The target is the bifunctional 4-hydroxy-2-oxoglutarate aldolase/2-dehydro-3-deoxy-phosphogluconate aldolase from Thiotrichales.

Target sequence: MSLENILKKNPLIPVVAADTTDQANNILYKLRNKNIKIVEFTLRTPNALEVIKEVIQSNEDFVIGVGTITTLEQLRKCSLLGADFLVSPGTTIEMLKFARDHNLPYVPGGVTAFEIMTILEYRFNVIKLFPAEIVGGINLLRTYQAVFPQVKFCATGGINTTNKDKYLNQENVIAIGSSSLV

Starting minibinder: FDVSLMTPDQLRALLALVKSGPLTKEQREEAAPVVNAVMRDHPPDSEAFKLARAVARELGAYAGR

Predicted starting complex, target first:
Amino acid sequence: MSLENILKKNPLIPVVAADTTDQANNILYKLRNKNIKIVEFTLRTPNALEVIKEVIQSNEDFVIGVGTITTLEQLRKCSLLGADFLVSPGTTIEMLKFARDHNLPYVPGGVTAFEIMTILEYRFNVIKLFPAEIVGGINLLRTYQAVFPQVKFCATGGINTTNKDKYLNQENVIAIGSSSLV
Amino acid sequence: FDVSLMTPDQLRALLALVKSGPLTKEQREEAAPVVNAVMRDHPPDSEAFKLARAVARELGAYAGR
């Protein structure tokens, strides 16, 4: 509900990594200059969690998400940071249960019909399609529009300036994530 | 808690409480799902959402202390 509204207003989501607060602040400075006030920080760097915590506390004007959450332990830690959204490239039953029970602004990843149906049982309808270009891209999204009309996809993986509009023009795509936007 | 019944006044009181002193880990863990539910159920431009977001960020400040 509110997560959908946030993504509708911010359909182009830079996916970034930083290992120091100086690196993160430089990224945010560049995004502000482009009038972009949404960002997803990944957990790929050794100090990511500490950097993201500082970024959240110091940048009230940004919609800040955490991505690359691949374990329940990571999800628990991230759930207390005050991030605006939390993203996994896939998900597990235990992660879905935790996110549901704690009312998290969570975007689980799912590609197959089984995974999508499982996610829907836990009442999540905003789903990350990752890695979008590899798993079928636009053709997969078109197929799913009739089968899962309640699902809104956030497509990530292989999306750049040349193909982003094809994704954003899909009725069942609410947002895209890209590391090539920074 | 019935999170659909939290008013902006209750959220302002919660924000003031969270700001007034350190919370235990247990207290933060109990408060976070309630605040998340408020944000889930209210429009982002609403007073309730903005207050709940402020509480969530304040709870996050305690996590590293």

Every structure and outcome here is a computational prediction, and none has been measured in the lab.

Problem: What happens when the starting binder takes R40G, F49W, A56Q and A61V together?

Solution: The result is a large predicted loss. In the starting binder, R40 on helix 2 hydrogen-bonds to target N103, and F49 on helix 3 rests against target S2, while A56 and A61 only graze the target. The variant cannot be placed reliably. Glycine may loosen the helix and the bigger side chains may crowd the interface, but no single substitution can be blamed. The starting design remains the parent, the best design so far and the base for the next step.

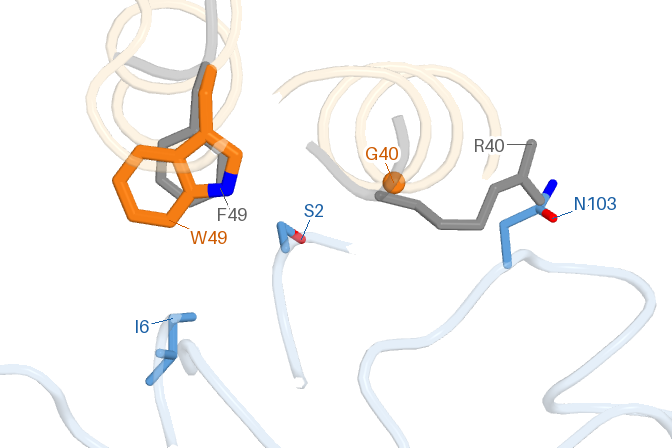
Binder substitutions R40G and F49W with target S2, I6 and N103, showing old side chains in gray, new ones in orange and target residues in blue. In every panel, a dashed line is a polar contact in that particular model; a bond that most other predictions lack is treated as absent in the text.

Problem: How does the binder fare with N36L on helix 2?

Solution: It is a much poorer predicted binder. Binder N36 hydrogen-bonds to the backbone of target H102 and lies against target N103, whereas the leucine variant finds no convincing fit. Leucine is similar in size but has no amide, which suggests that the hydrogen bond matters. The parent keeps N36.

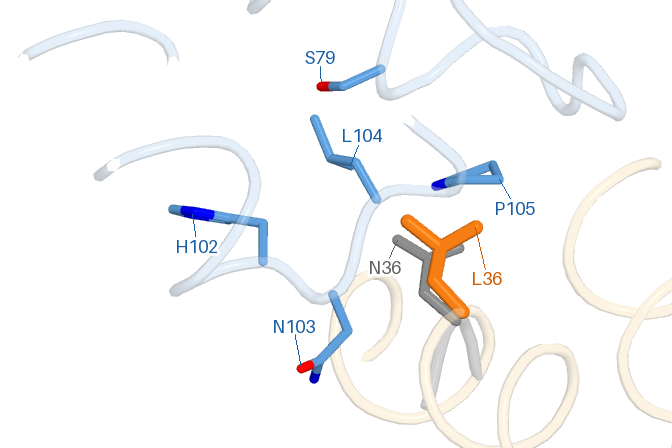
Binder N36L laid onto the parent's pose, near target H102, N103 and L104.

Problem: What does P33T do, about a turn earlier on that helix?

Solution: The modelled interface improves. Binder P33 sits against target H102 and bonds through its backbone to target N103. T33 keeps both contacts and adds a hydrogen bond to H102, something a proline side chain cannot offer and a plausible source of the gain. Elsewhere, binder R57 gives up its bonds to target N59, F62 and D84 and leans on target E60, while binder A61 settles against target Q57. P33T is carried forward.

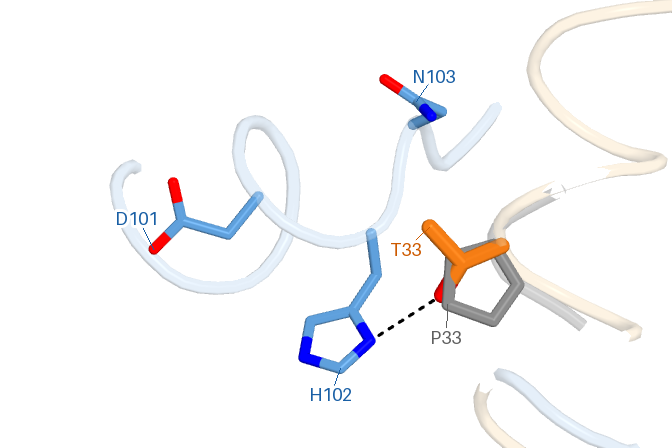
Binder P33T with target D101, H102 and N103.

Problem: What comes of A63V, in the loop at the binder's C-terminal end?

Solution: This step is predicted to be very harmful. Binder A63 has no lasting contact with the target in this parent, yet with valine the model loses confidence in the pose. A branched side chain may be awkward in these surroundings, but the contacts do not explain so large an effect. Alanine stays.

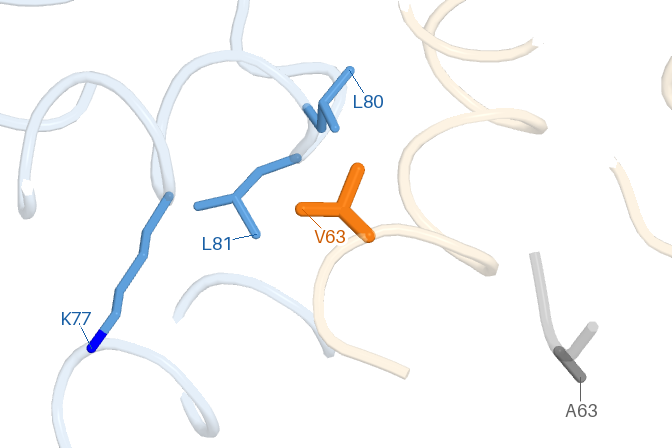
Binder A63V laid onto the parent's pose, near target K77, L80 and L81.

Problem: And P22K, in the loop leading into the binder's helix 2?

Solution: It brings a predicted gain. Neither proline nor lysine holds a contact with the target here, so the effect is presumably indirect. Binder R57 recovers its hydrogen bonds to the backbone of target N59 and F62 and its salt bridge with target D84. In exchange, it leaves target E60, and binder A61 eases away from target Q57. The parent now carries P22K and P33T.

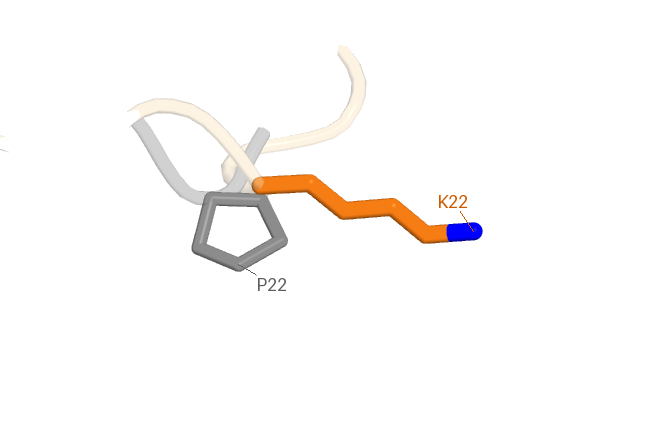
Binder P22K, with no target residue close enough to draw.

Problem: How does A63V behave on this parent?

Solution: It is far inferior by the score. Here binder A63 lies against target K53 and hydrogen-bonds to it through its own backbone. V63 keeps the bond but moves its side-chain contact to target L80 and L81. Valine beside leucines looks like a good hydrophobic match, so these contacts give no clear reason for the drop. The substitution is set aside.

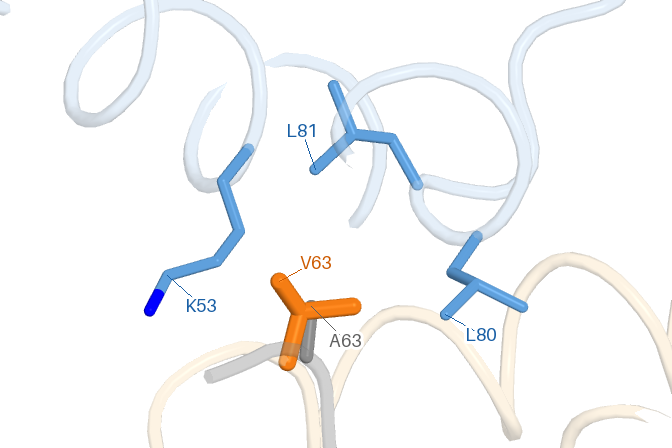
Binder A63V with target K53, L80 and L81.

Problem: What is the effect of L59V on the binder's helix 3?

Solution: It is predicted to be harmless, with no real gain. Leucine and valine both just brush target L80, which may be why the shorter side chain costs little. Binder R57 trades its bonds to target N59, F62 and D84 for a hydrogen bond to the backbone of target Q57 and contact with target E60. The parent is unchanged.

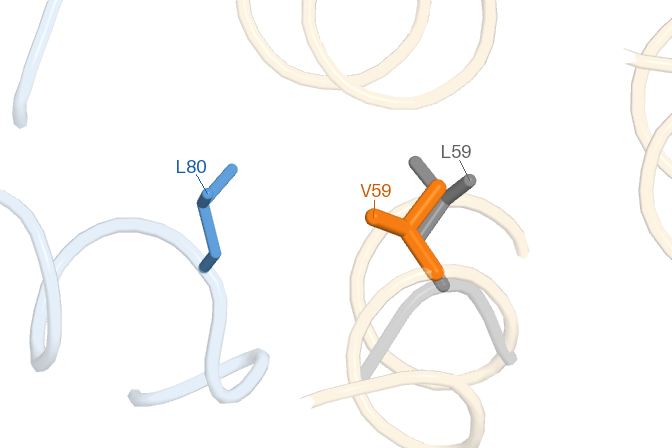
Binder L59V with target L80.

Problem: What if A37E, M39T, R40H and A63E arrive in one step?

Solution: The modelled interface deteriorates sharply. In the parent, A37 and R40 meet target N103, the backbones of M39 and R40 bond to target S2, and A63 meets target K53. The variant has no dependable pose for comparison. Charged glutamates could be hard to fit where small alanines sat, though their effects cannot be separated from the others. None is kept.

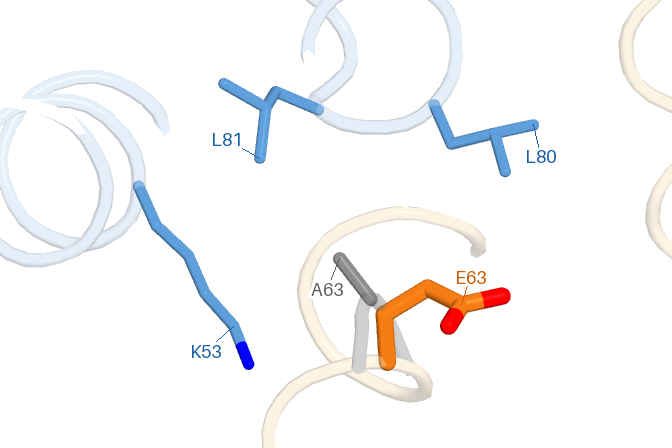
Binder A63E laid onto the parent's pose, near target K53, L80 and L81.

Problem: Where does V34Q, on helix 2, leave the binder?

Solution: It is about level with the parent by the score. Neither side chain engages the target, consistent with a position outside the interface. The backbone-to-backbone hydrogen bond between binder R40 and target S2 disappears at no evident cost. The parent retains V34.

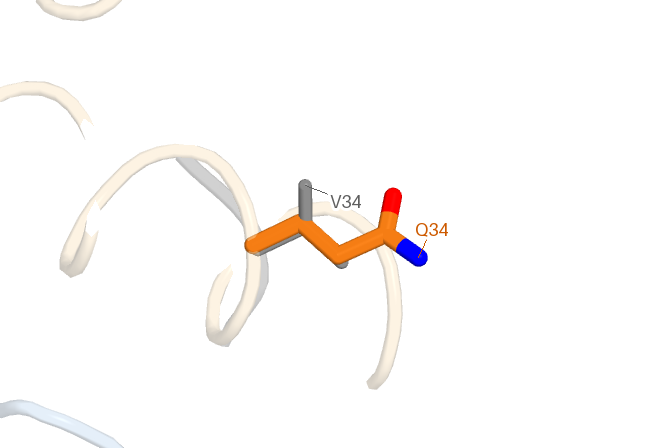
Binder V34Q, with no target residue near enough to show.

Problem: What about V3P, in the binder's N-terminal loop?

Solution: Predicted binding is essentially unchanged. Position 3 forms no stable contact with the target before or after, and the other contacts hold. Proline restricts the backbone, but this loop seems to accommodate it. The parent stays as it is.

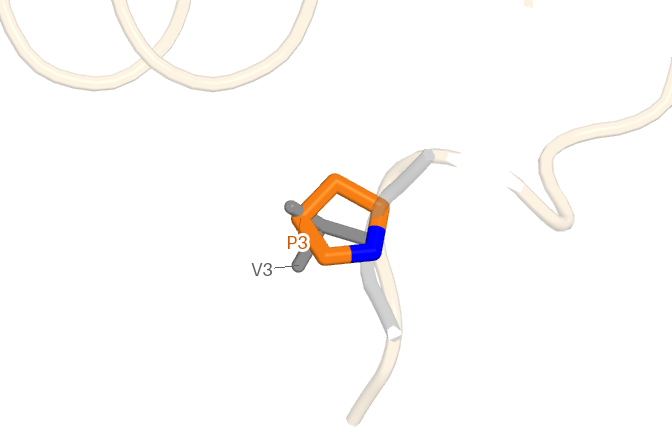
Binder V3P, with no target residue within drawing range.

Problem: How do Q10E, E29Q, M39Q and Y62Q work as a set?

Solution: They make a poorer predicted binder. Binder E29 rests on target L80, while Q29 instead touches and hydrogen-bonds to target H102. Binder Q39 preserves the backbone bond to target S2, and positions 10 and 62 have no persistent target contact in either form. Binder R57 loses its bond to target N59, and binder A63 stops resting on target K53. The cause is unresolved, but a new hydrogen bond clearly does not guarantee a predicted gain. The set is dropped.

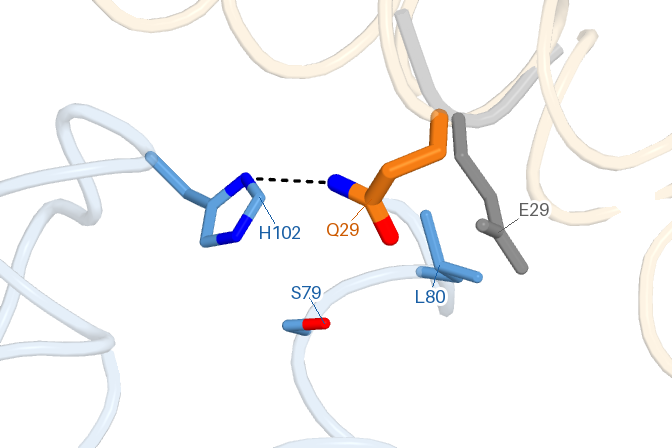
Binder E29Q with target S79, L80 and H102.

Problem: What does R40Q do on its own?

Solution: The step is neutral by the score. Binder R40 bonds to target N103 and, backbone to backbone, to target S2. Q40 instead lies against N103 and bonds to its backbone, while binder T33 loses its hydrogen bond to target H102. Arginine's charge thus appears dispensable when another long polar side chain can reach N103, and the T33 bond may not be the whole story of P33T. The parent keeps R40.

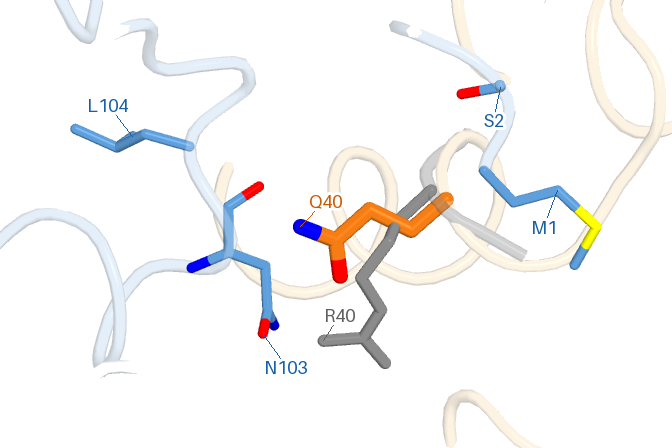
Binder R40Q with target M1, S2, N103 and L104.

Problem: What follows from combining T33D, M39A, K50L and A61K?

Solution: A large predicted loss follows. Binder D33 keeps threonine's contacts with target H102 and N103, and binder A39 keeps the backbone bond to target S2. Binder position 50 remains out of steady contact, while K61 reaches target Q57 more fully than alanine does.

Elsewhere, binder H42 gains a backbone bond to target S2 and binder A63 meets target L80. Binder E29 leaves L80, however, and binder R53 and R57 lose hydrogen bonds to the backbone of target E60 and N59, respectively. A disturbed arginine network might contribute, but no substitution is isolated, and all are discarded.

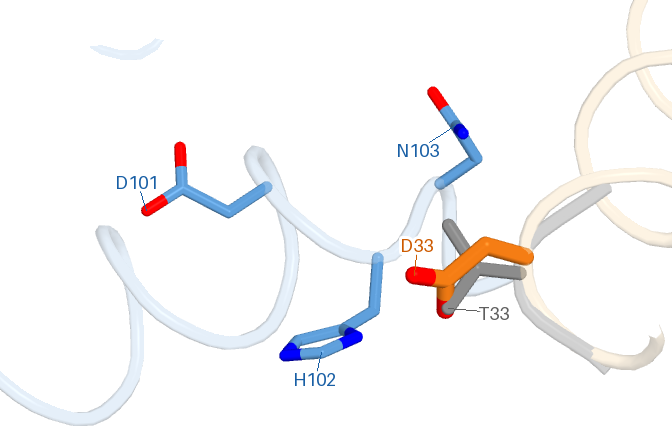
Binder T33D with target D101, H102 and N103.

Problem: What happens with V3P, L59V, Y62Q and A63V together?

Solution: The combination is superior by the score. Binder positions 3 and 62 still lack a stable target contact, and V59 grazes target L80 as leucine does. Binder V63 keeps the backbone bond to target K53, with its side chain now against L80 instead of K53. Binder R57 loses its bonds to the backbone of target N59 and F62.

Alone, V3P and L59V are neutral and A63V is predicted to be very harmful, while Y62Q otherwise appears only in a losing set. Perhaps smaller neighbors at 59 and 62 let V63 settle differently, but the contacts do not establish why the group succeeds. All four substitutions enter the parent.

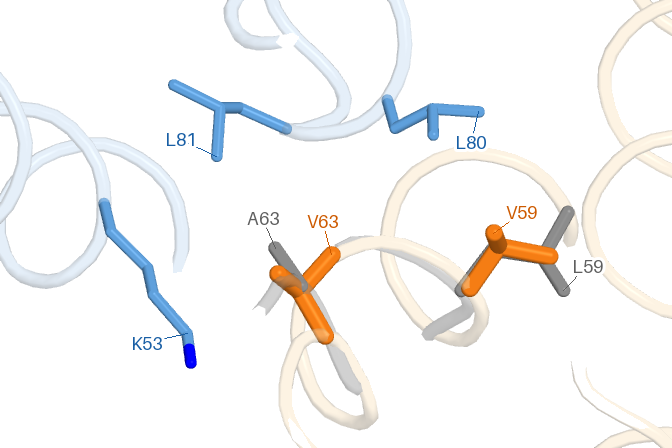
Binder A63V and L59V with target K53, L80 and L81.

Problem: How does the binder respond to F49Y on helix 3?

Solution: There is no appreciable predicted gain or loss. Both rings lie against target S2, and tyrosine's hydroxyl picks up no hydrogen bond to the target, so the shared ring probably does the work. The parent keeps F49.

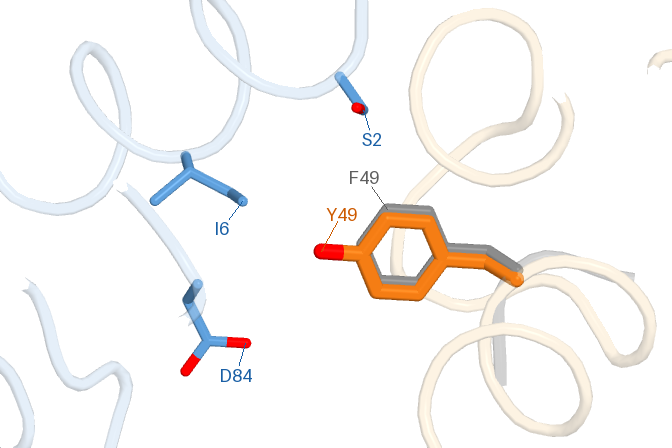
Binder F49Y with target S2, I6 and D84.

The best design of the series carries V3P, P22K, P33T, L59V, Y62Q and A63V, and is a far better predicted binder than the start.

Its sequence: FDPSLMTPDQLRALLALVKSGKLTKEQREEAATVVNAVMRDHPPDSEAFKLARAVAREVGAQVGR

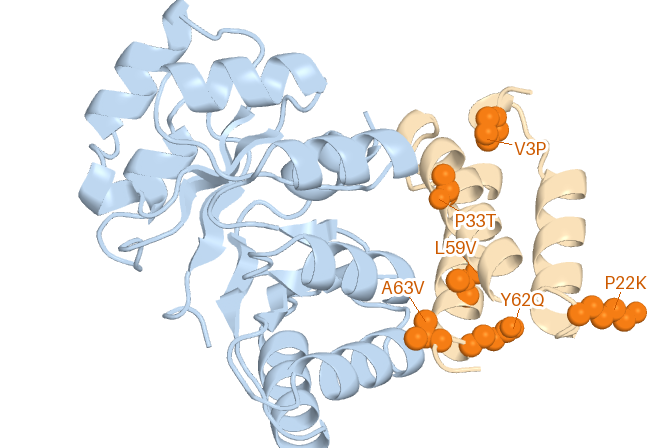
The final complex, with the target in pale blue, the binder in pale orange and side chains that differ from the start as orange spheres.

The predictions favor a binder whose helix 2 offers polar side chains to target H102 and N103. That means threonine over proline at 33, asparagine at 36, and a long hydrogen-bonding residue, arginine or glutamine, at 40, with the small A37 alongside. Binder P44, an aromatic ring at 49 and the backbone at 39 and 40 meet the target around S2.

On helix 3, the favored design uses binder R53 to reach target D84 and the backbone of target E60 and F62, and binder R57 to reach target I56, Q57 and E60. Arginine suits these acidic groups and backbone carbonyls, although neither position is varied here. Binder E29 and V63 rest on target L80, with the valine favored only in the company of V3P, L59V and Y62Q. Away from the interface, lysine is preferred to proline at binder position 22.

The predictions argue against leucine at binder position 36 and against A63V alone. They also disfavor the sets that put glycine or histidine at 40 or new charges at 33, 37, 61 or 63, though those results apply to each set as a whole.